# Fitting a nanobody to a spirochete phosphoribosyltransferase domain

This site asks a binder to deal with grease and charge side by side. The target, a phosphoribosyltransferase domain-containing protein from an unclassified member of the Spirochaetota, presents a helical face where methionine and leucine lie among glutamates, next to a loop bearing phenylalanine and leucine. Covering the nonpolar groups is favorable, but any polar group that loses its water in the process needs a new partner.

Target sequence: MNNLNISYEMYVELCHELLGRVGSARNEYKAILCPLRGGFFLSYFMSVHLDLPISYIEISSYAGKEQRRFQIGIRPELVDGKFLLCDDIFDSGNTIRQIHSMYPHVQFDTICLVSKIKDAGVTYGFLAEKDQWVDFWWEVM

Starting nanobody: DVQLQASGGGSVQAGGSLRLSCVASQNILSTYVMGWYRQVPGSQRERVALIYGSATDYAGSVEGRFTISRDNAKNSIYLQMNNLKPEDSAVYYCRANGPDDYWGQGTQVTVSS

This is the structural model for those sequences.
């Protein structure tokens, strides 16, 4: 019963808020880095509004019995510079740490729609409780 | 630093209505997801309603009975609570959830049968 559904309307309005918070730094970014699949909608929104290209990375994590595993599909080559990493949820930061290890010479600013961690250096639209299940509008269509 | 001042609680009979108000000390409604949460002693706070822009969200237990609204000019949100039930008795807290996380001190709602 601890579900929160982020409607399309709420999602779009929060995307505009996040755009307002990162827009002044637009010229610092080479491109957007989009972790698929979750990062797709925020990344597309930011790409259109900031006029930035998108580099896609297929990376997912899932818990095994005792260890976290990453499945890495499409892996872009990133030039040196700064990227805007756009994801749907920041939960543990494990995916972000994996991306940093794959690209040690690249700088990232990270934004997400929802964070489950306060004070993690991530810009977010909404702070959710750790045990709160978050569904986005595209997941319940 | 943002302060949230909640008011409007009180005692009512079952089936009655109350309207809660929460005033923010700064103009934050365009940036923060505002909401109402409630807590009975010994339990975790639970989400009641959220509002951001024109978008709203309600817990299933209150949908159709409670309405969240806002007035940006007054830096305020409201919770209209209709058809109140004893199980709605709790301390109600307002929250501003965004770049920072702020909570009001709460206002008691007591619904007697």
């Amino acid at each position: 019963m601890n579900n929160l559904n982020i409607s399309y309307e709420m999602y779009v309005e929060l995307c505009h808020e996040l755009l307002g918070r990162v827009g002044s730094a637009r010229n610092e970014y080479k491109a957007i880095l989009c972790p698929l699949r979750g990062g797709f909608f925020l990344s597309y929104f930011m790409s259109v509004h900031l006029d930035l290209p998108i580099s896609y990375i297929e990376i997912s994590s899932y818990a095994g019995k005792e260890q976290r595993r990453f499945q890495i599909g499409i892996r872009p080559e990133l030039v040196d510079g700064k990227f805007l990493l756009c994801d749907d949820i920041f939960d543990s930061g494990n995916t972000i740490r994996q991306i940093h290890s794959m690209y040690p010479h690249v700088q990232f600013d990270t934004i997400c729609l929802v964070s489950k961690i306060k004070d993690a250096g991530v810009t977010y639209g909404f702070l959710a409780e750790k045990d709160q299940w978050v569904d986005f509008w595209w997941e319940v269509m | 630093d943002v302060q949230l001042q909640a008011s409007g609680g009180g005692s009512v009979q079952a089936g009655g209505s109350l309207r809660l108000s929460c005033v923010a000390s700064q103009n934050i409604l365009s940036t923060y997801v505002m909401g109402w949460y409630r807590q009975v002693p010994g339990s975790q706070r639970e989400r009641v309603a959220l509002i951001y822009g024109s978008a709203t969200d309600y817990a299933g237990s209150v949908e159709g009975r409670f309405t969240i609204s806002r007035d940006n000019a007054k830096n305020s949100i409201y919770l209209q609570m209709n058809n109140l039930k004893p199980e709605d008795s709790a301390v109600y807290y307002c929250r501003a959830n965004g770049p920072d996380d702020y909570w009001g001190q709460g206002t008691q709602v007591t619904v007697s049968s």

Residues are numbered sequentially along each chain, without an antibody numbering scheme. All the structures and binding outcomes here come from computation, and none has been measured. Each round makes one or more swaps in the reference, the best design so far, and is judged against it.

## Round 1: Y52S

Y52S, in the binder's CDR2, is a large predicted loss. The tyrosine lies against M10, E13 and L14 on the target helix, whereas the serine variant has no reliable binding pose. Serine keeps a hydroxyl but little else, so the missing nonpolar bulk is the likely cause. The starting design remains the reference.

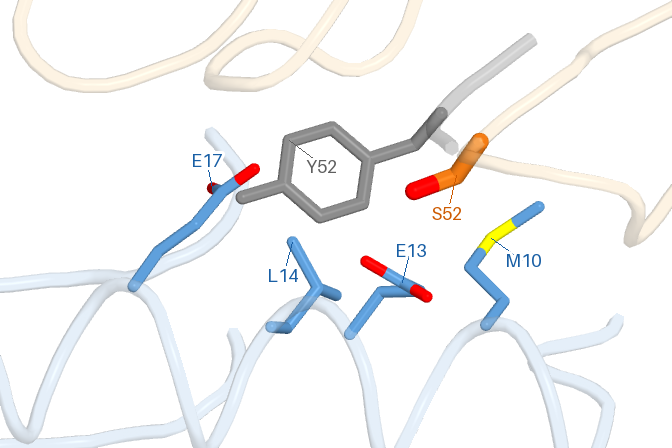
Y52S beside target M10, E13, L14 and E17, with the old side chain in gray, the new one in orange and target residues in blue. The close-ups each come from a single predicted structure, whose polar contacts are dashed; the text counts only contacts that most of the models share.

## Round 2: Y52F

With Y52F, the nanobody is predicted to bind more tightly. The ring still covers target M10, E13 and L14 and now reaches E17, although the backbone of binder G53 loses its hydrogen bond to E13. The hydroxyl appears dispensable, and may have been costly to shield from water. This design becomes the reference.

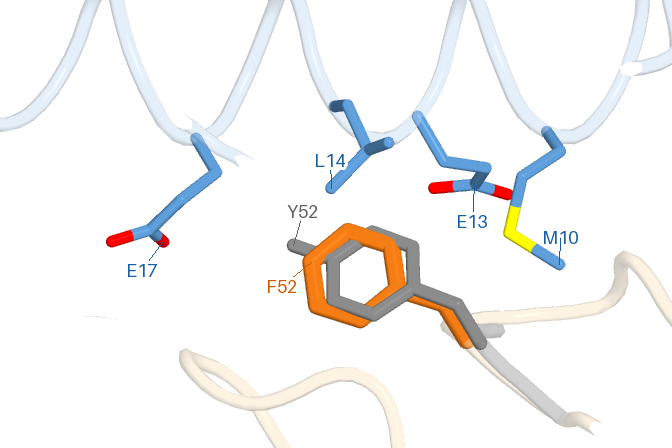
Y52F with target M10, E13, L14 and E17.

## Round 3: F52Q

F52Q makes a far poorer predicted binder. Where phenylalanine spans target M10, E13, L14 and E17, glutamine yields no dependable complex. It has more reach than serine but ends in a polar amide, which suggests that this position needs hydrophobic character as well as size. F52 stays.

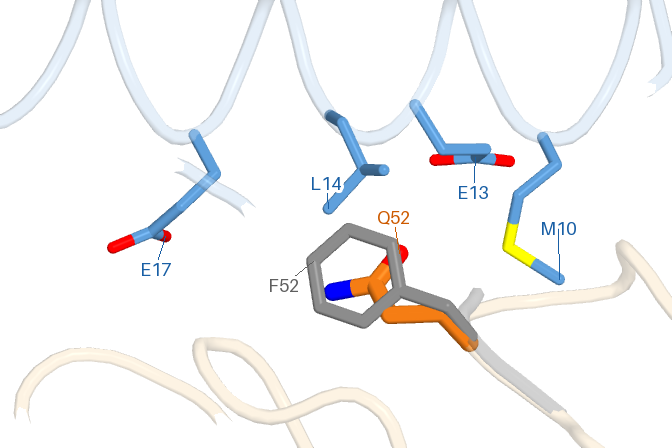
F52Q, laid onto the earlier design's pose, with target M10, E13, L14 and E17.

## Round 4: L50P/D57N/N97M

The triple swap L50P/D57N/N97M is far inferior by the score and is dropped. In the reference, CDR2 residue L50 rests on target F126, and nearby D57 grazes target N5. In CDR3, N97 lies against target F126 and L127 and hydrogen-bonds to the L127 backbone.

The variant cannot be placed with confidence. Proline could distort the binder's backbone, and methionine cannot replace the asparagine's hydrogen bond, but this round does not separate their effects.

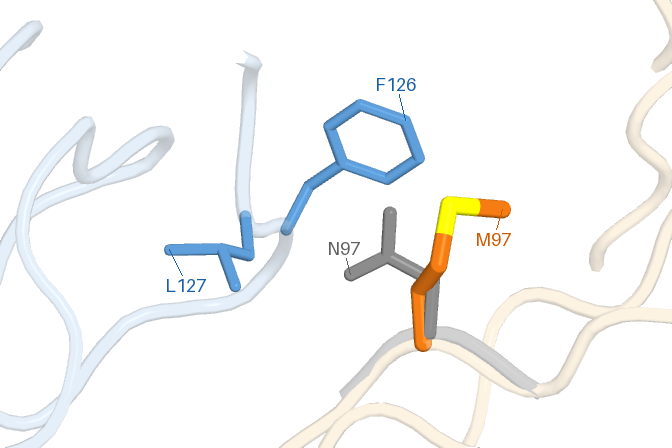
N97M, superposed on the earlier design's pose, with target F126 and L127.

## Round 5: G53L

G53L in CDR2 is predicted to diminish binding sharply. The glycine only brushes target E13, yet with leucine there is no trustworthy pose. A branched side chain may be hard to accommodate in this version of the loop, next to the binder's F52. The reference keeps its glycine.

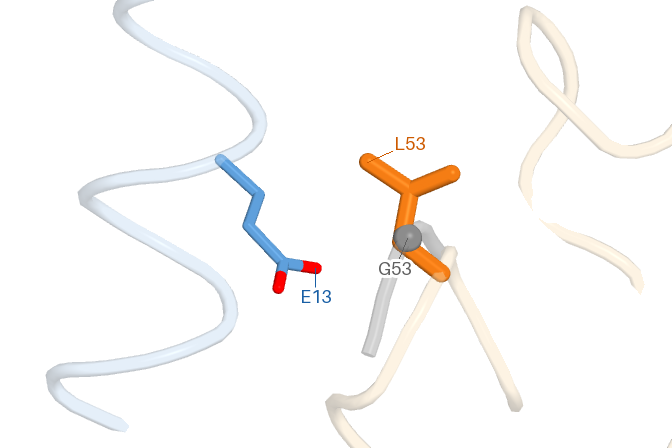
G53L with target E13.

## Round 6: V33T

Swapping V33T in CDR1 gives a predicted loss, so valine is retained. Both side chains touch target F126 and have much the same shape, but threonine replaces a methyl with a hydroxyl, perhaps a poorer neighbor for the ring. In CDR3, binder R95 also trades its salt bridge with target E129 for a hydrogen bond to the L127 backbone, so the cost need not be local.

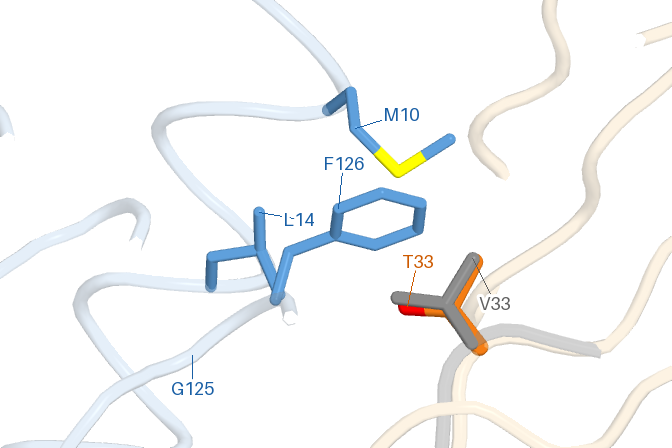
V33T among target M10, L14, G125 and F126.

## Round 7: G53Q

The G53Q variant is predicted to bind more weakly and is set aside. Glutamine settles against target E13, which glycine hardly reaches, but the backbone of binder S54 loses its hydrogen bond to that same glutamate. The added contact apparently does not pay for disturbing the loop's polar interactions.

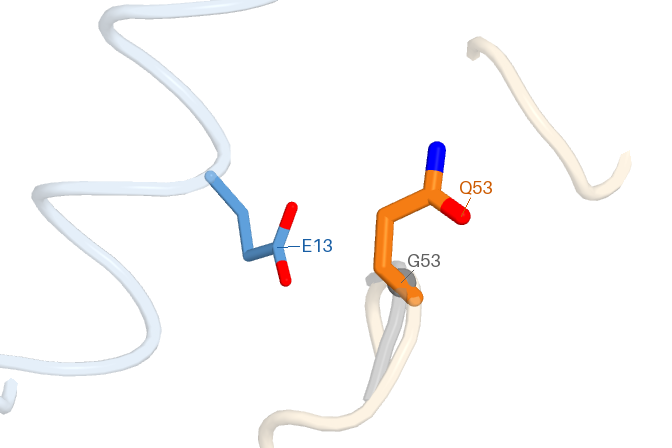
G53Q next to target E13.

## Round 8: V33L

V33L is predicted to boost binding. Valine contacts target F126, while the longer leucine touches both F126 and M10, linking the target's loop and helix. That nonpolar reach plausibly outweighs two losses elsewhere: binder L50 comes off F126, and binder R95 gives up its salt bridge to target E129. The new reference carries L33 and F52.

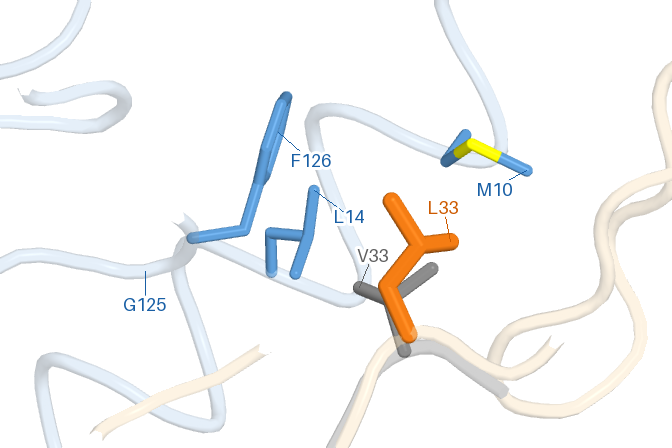
V33L with target M10, L14, G125 and F126.

## Round 9: G98A

Adding a methyl to CDR3 with G98A brings a large predicted loss. Glycine skims target Y124, G125 and F126. Alanine makes firmer contact with Y124, and binder R95 gains a hydrogen bond to the target's L127 backbone. These contacts do not explain the result, though the loop may need a backbone conformation that favors glycine. G98 is kept.

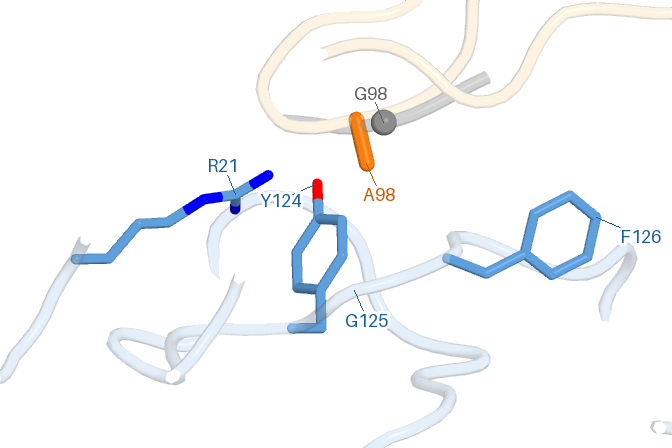
G98A with target R21, Y124, G125 and F126.

## Round 10: L33T/F52M/G53L

Together, L33T/F52M/G53L make a better predicted binder, and all three pass into the reference. Binder T33 keeps the contact with target F126 but gives up the leucine's contact with M10. Binder F52, which by now touches target E13, L14 and E17, gives way to a methionine lying across M10, E13 and L14. Where G53 only grazed E13, the L53 backbone hydrogen-bonds to it.

Elsewhere in the binder, L50 returns to target F126, the A55 backbone gains a hydrogen bond to target E13, and R95 gains one to the target's L127 backbone.

Threonine at 33 and leucine at 53 were each predicted losses in earlier backgrounds, so context seems to matter. Flexible methionine may let CDR2 settle in a way that a rigid ring does not, but no single swap can be given the credit.

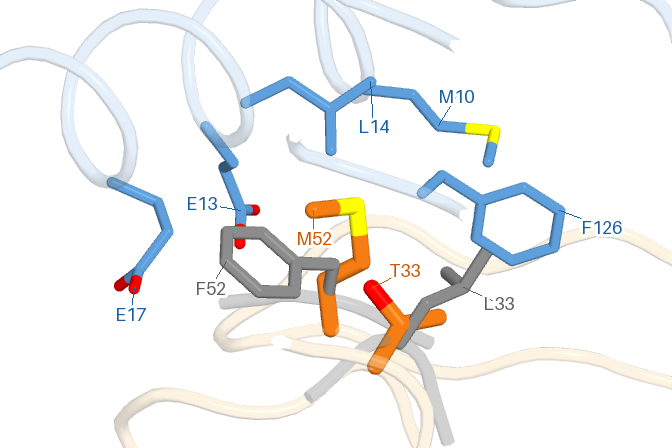
F52M and L33T with target M10, E13, L14, E17 and F126.

## Round 11: N97M

On its own, N97M is far inferior by the score. The asparagine fits against target F126 and L127 while hydrogen-bonding to the L127 backbone, and its replacement leaves no convincing pose. Despite the greasy neighbors, this position seems to need a compact polar group for the target's main chain. The same swap could have been enough to account for round 4. N97 stays.

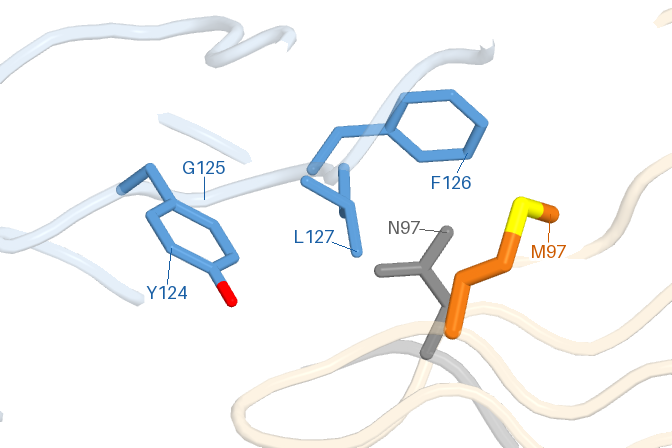
N97M alongside target Y124, G125, F126 and L127.

## Round 12: P99W

P99W in CDR3 yields a poorer predicted binder and is not carried forward. Proline and tryptophan both lean on target R21, so the much larger indole finds no new partner. The contacts offer no clear cause, but proline's restraint on the loop may be useful.

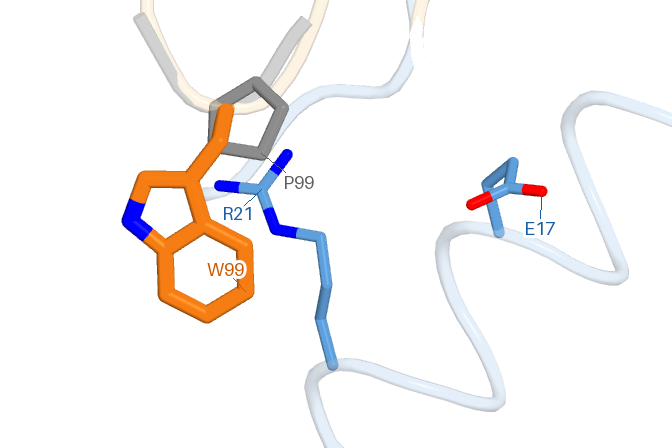
P99W with target E17 and R21.

## Round 13: D57Y

With D57Y, the design is predicted to bind far more weakly. In the current reference this CDR2 aspartate sits against target M10, while tyrosine makes only glancing contact with N3, N5 and M10. The ring probably cannot fit where the short side chain does, so a close contact is exchanged for loose ones. The aspartate remains.

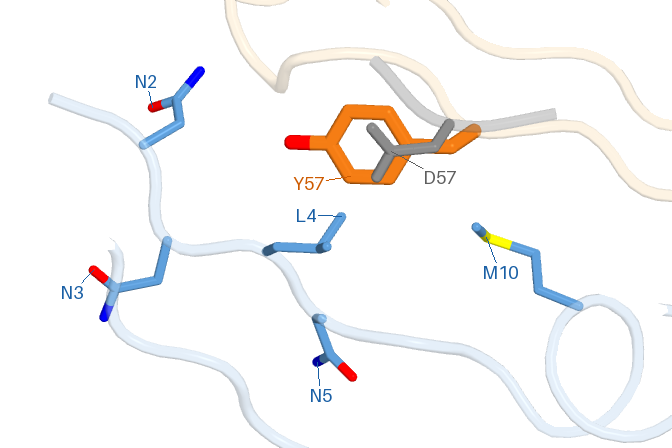
D57Y with target N2, N3, L4, N5 and M10.

## Round 14: L53R

L53R leaves predicted binding essentially unchanged, and the reference keeps leucine. Both residues hydrogen-bond to target E13 through their backbone. Arginine forms no salt bridge with that glutamate, which may be why its positive charge brings no benefit.

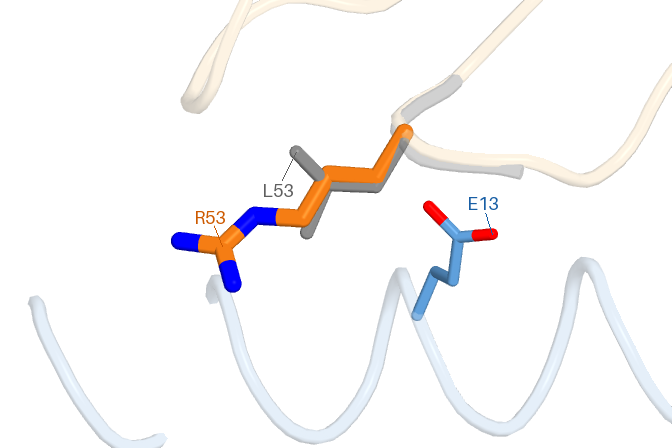
L53R beside target E13.

## Round 15: R95K

R95K is predicted to diminish binding greatly. The CDR3 arginine here makes both a hydrogen bond to the backbone of target L127 and a salt bridge with E129, while lysine scarcely reaches either. Binder D101 also leaves L127 and pairs with target K118. Charge alone seems insufficient: the longer arginine, with its broad guanidinium, can serve two partners at once. R95 is retained.

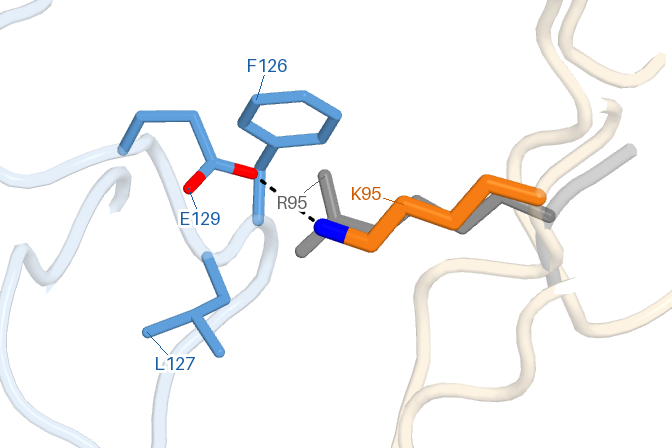
R95K with target F126, L127 and E129.

## Round 16: L50I/M52N/P99D

A large predicted loss follows from L50I/M52N/P99D, and the reference stands. Before the swaps, binder L50 touches target F126, M52 covers target M10, E13 and L14, and P99 meets target R21. Afterward, no binding arrangement is predicted reliably. Asparagine at 52 recalls the polar serine and glutamine tried there, but the altered branching at 50 or the new charge at 99 could also contribute.

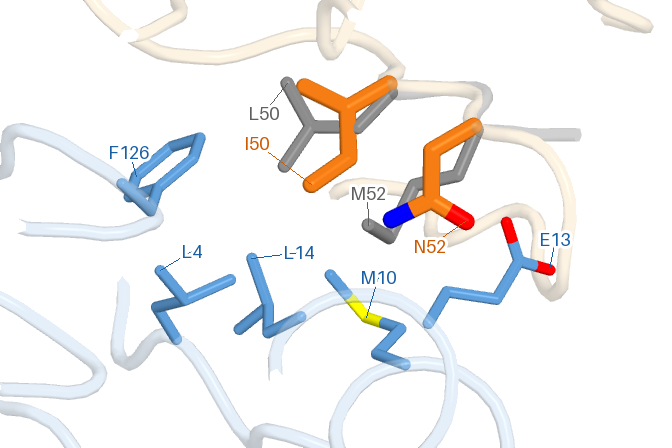
M52N and L50I, laid onto the earlier design's pose, with target L4, M10, E13, L14 and F126.

## Round 17: L53F

L53F is inferior by the score, so leucine stays. The backbone hydrogen bond to target E13 persists and the ring adds no new interaction, leaving the decline unexplained by the contacts.

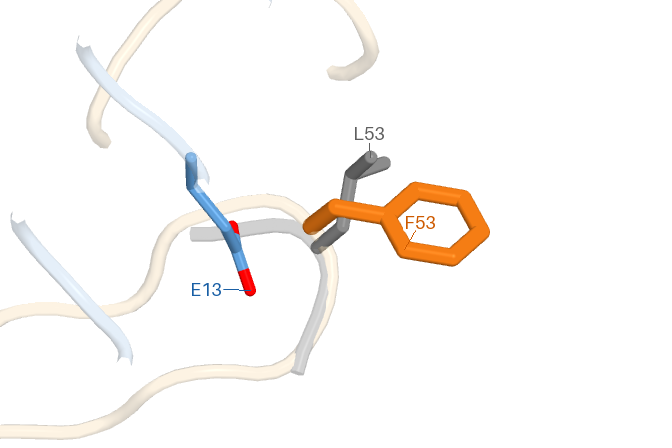
L53F with target E13.

## The resulting design: V33T/Y52M/G53L

The best design is the one from round 10. It differs from the start by V33T/Y52M/G53L and is a far better predicted binder, with a confidently modelled interface.

Final nanobody: DVQLQASGGGSVQAGGSLRLSCVASQNILSTYTMGWYRQVPGSQRERVALIMLSATDYAGSVEGRFTISRDNAKNSIYLQMNNLKPEDSAVYYCRANGPDDYWGQGTQVTVSS

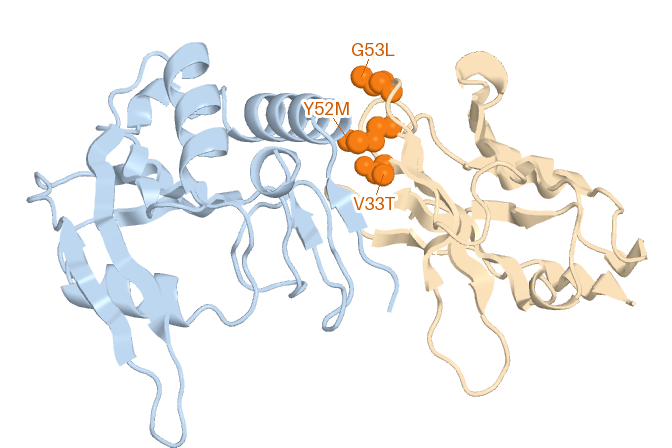
The whole final complex, with the target in pale blue, the binder in pale orange and the side chains that differ from the start as orange spheres.

## What this target wants from a binder

On the target helix, the predictions favor a sizeable hydrophobic side chain at binder position 52, covering M10, E13 and L14. Phenylalanine serves, as does methionine in the company of T33 and L53, while every variant with serine, glutamine or asparagine there fares badly. The backbone of binder residues 53 to 55 and the S54 hydroxyl supply hydrogen bonds to target E13. In the final setting, position 53 accepts leucine or arginine more readily than phenylalanine, and aspartate at 57 is much preferred to tyrosine.

On the target loop, the predictions favor precise polar partners: arginine at binder position 95 for the L127 backbone and E129, and asparagine at 97 for that same backbone. Lysine at 95 and methionine at 97 are best avoided, as is giving up the neighboring G98 or P99. Binder residues 33 and 50 cover target F126, while framework R47, never varied, holds target N3 and L4.

The choices at binder positions 33, 52 and 53 are best judged as a set. Alongside F52 and G53, the predictions favor leucine at 33, yet the best design has threonine there, so a swap that is a predicted loss alone can still belong in a better combination.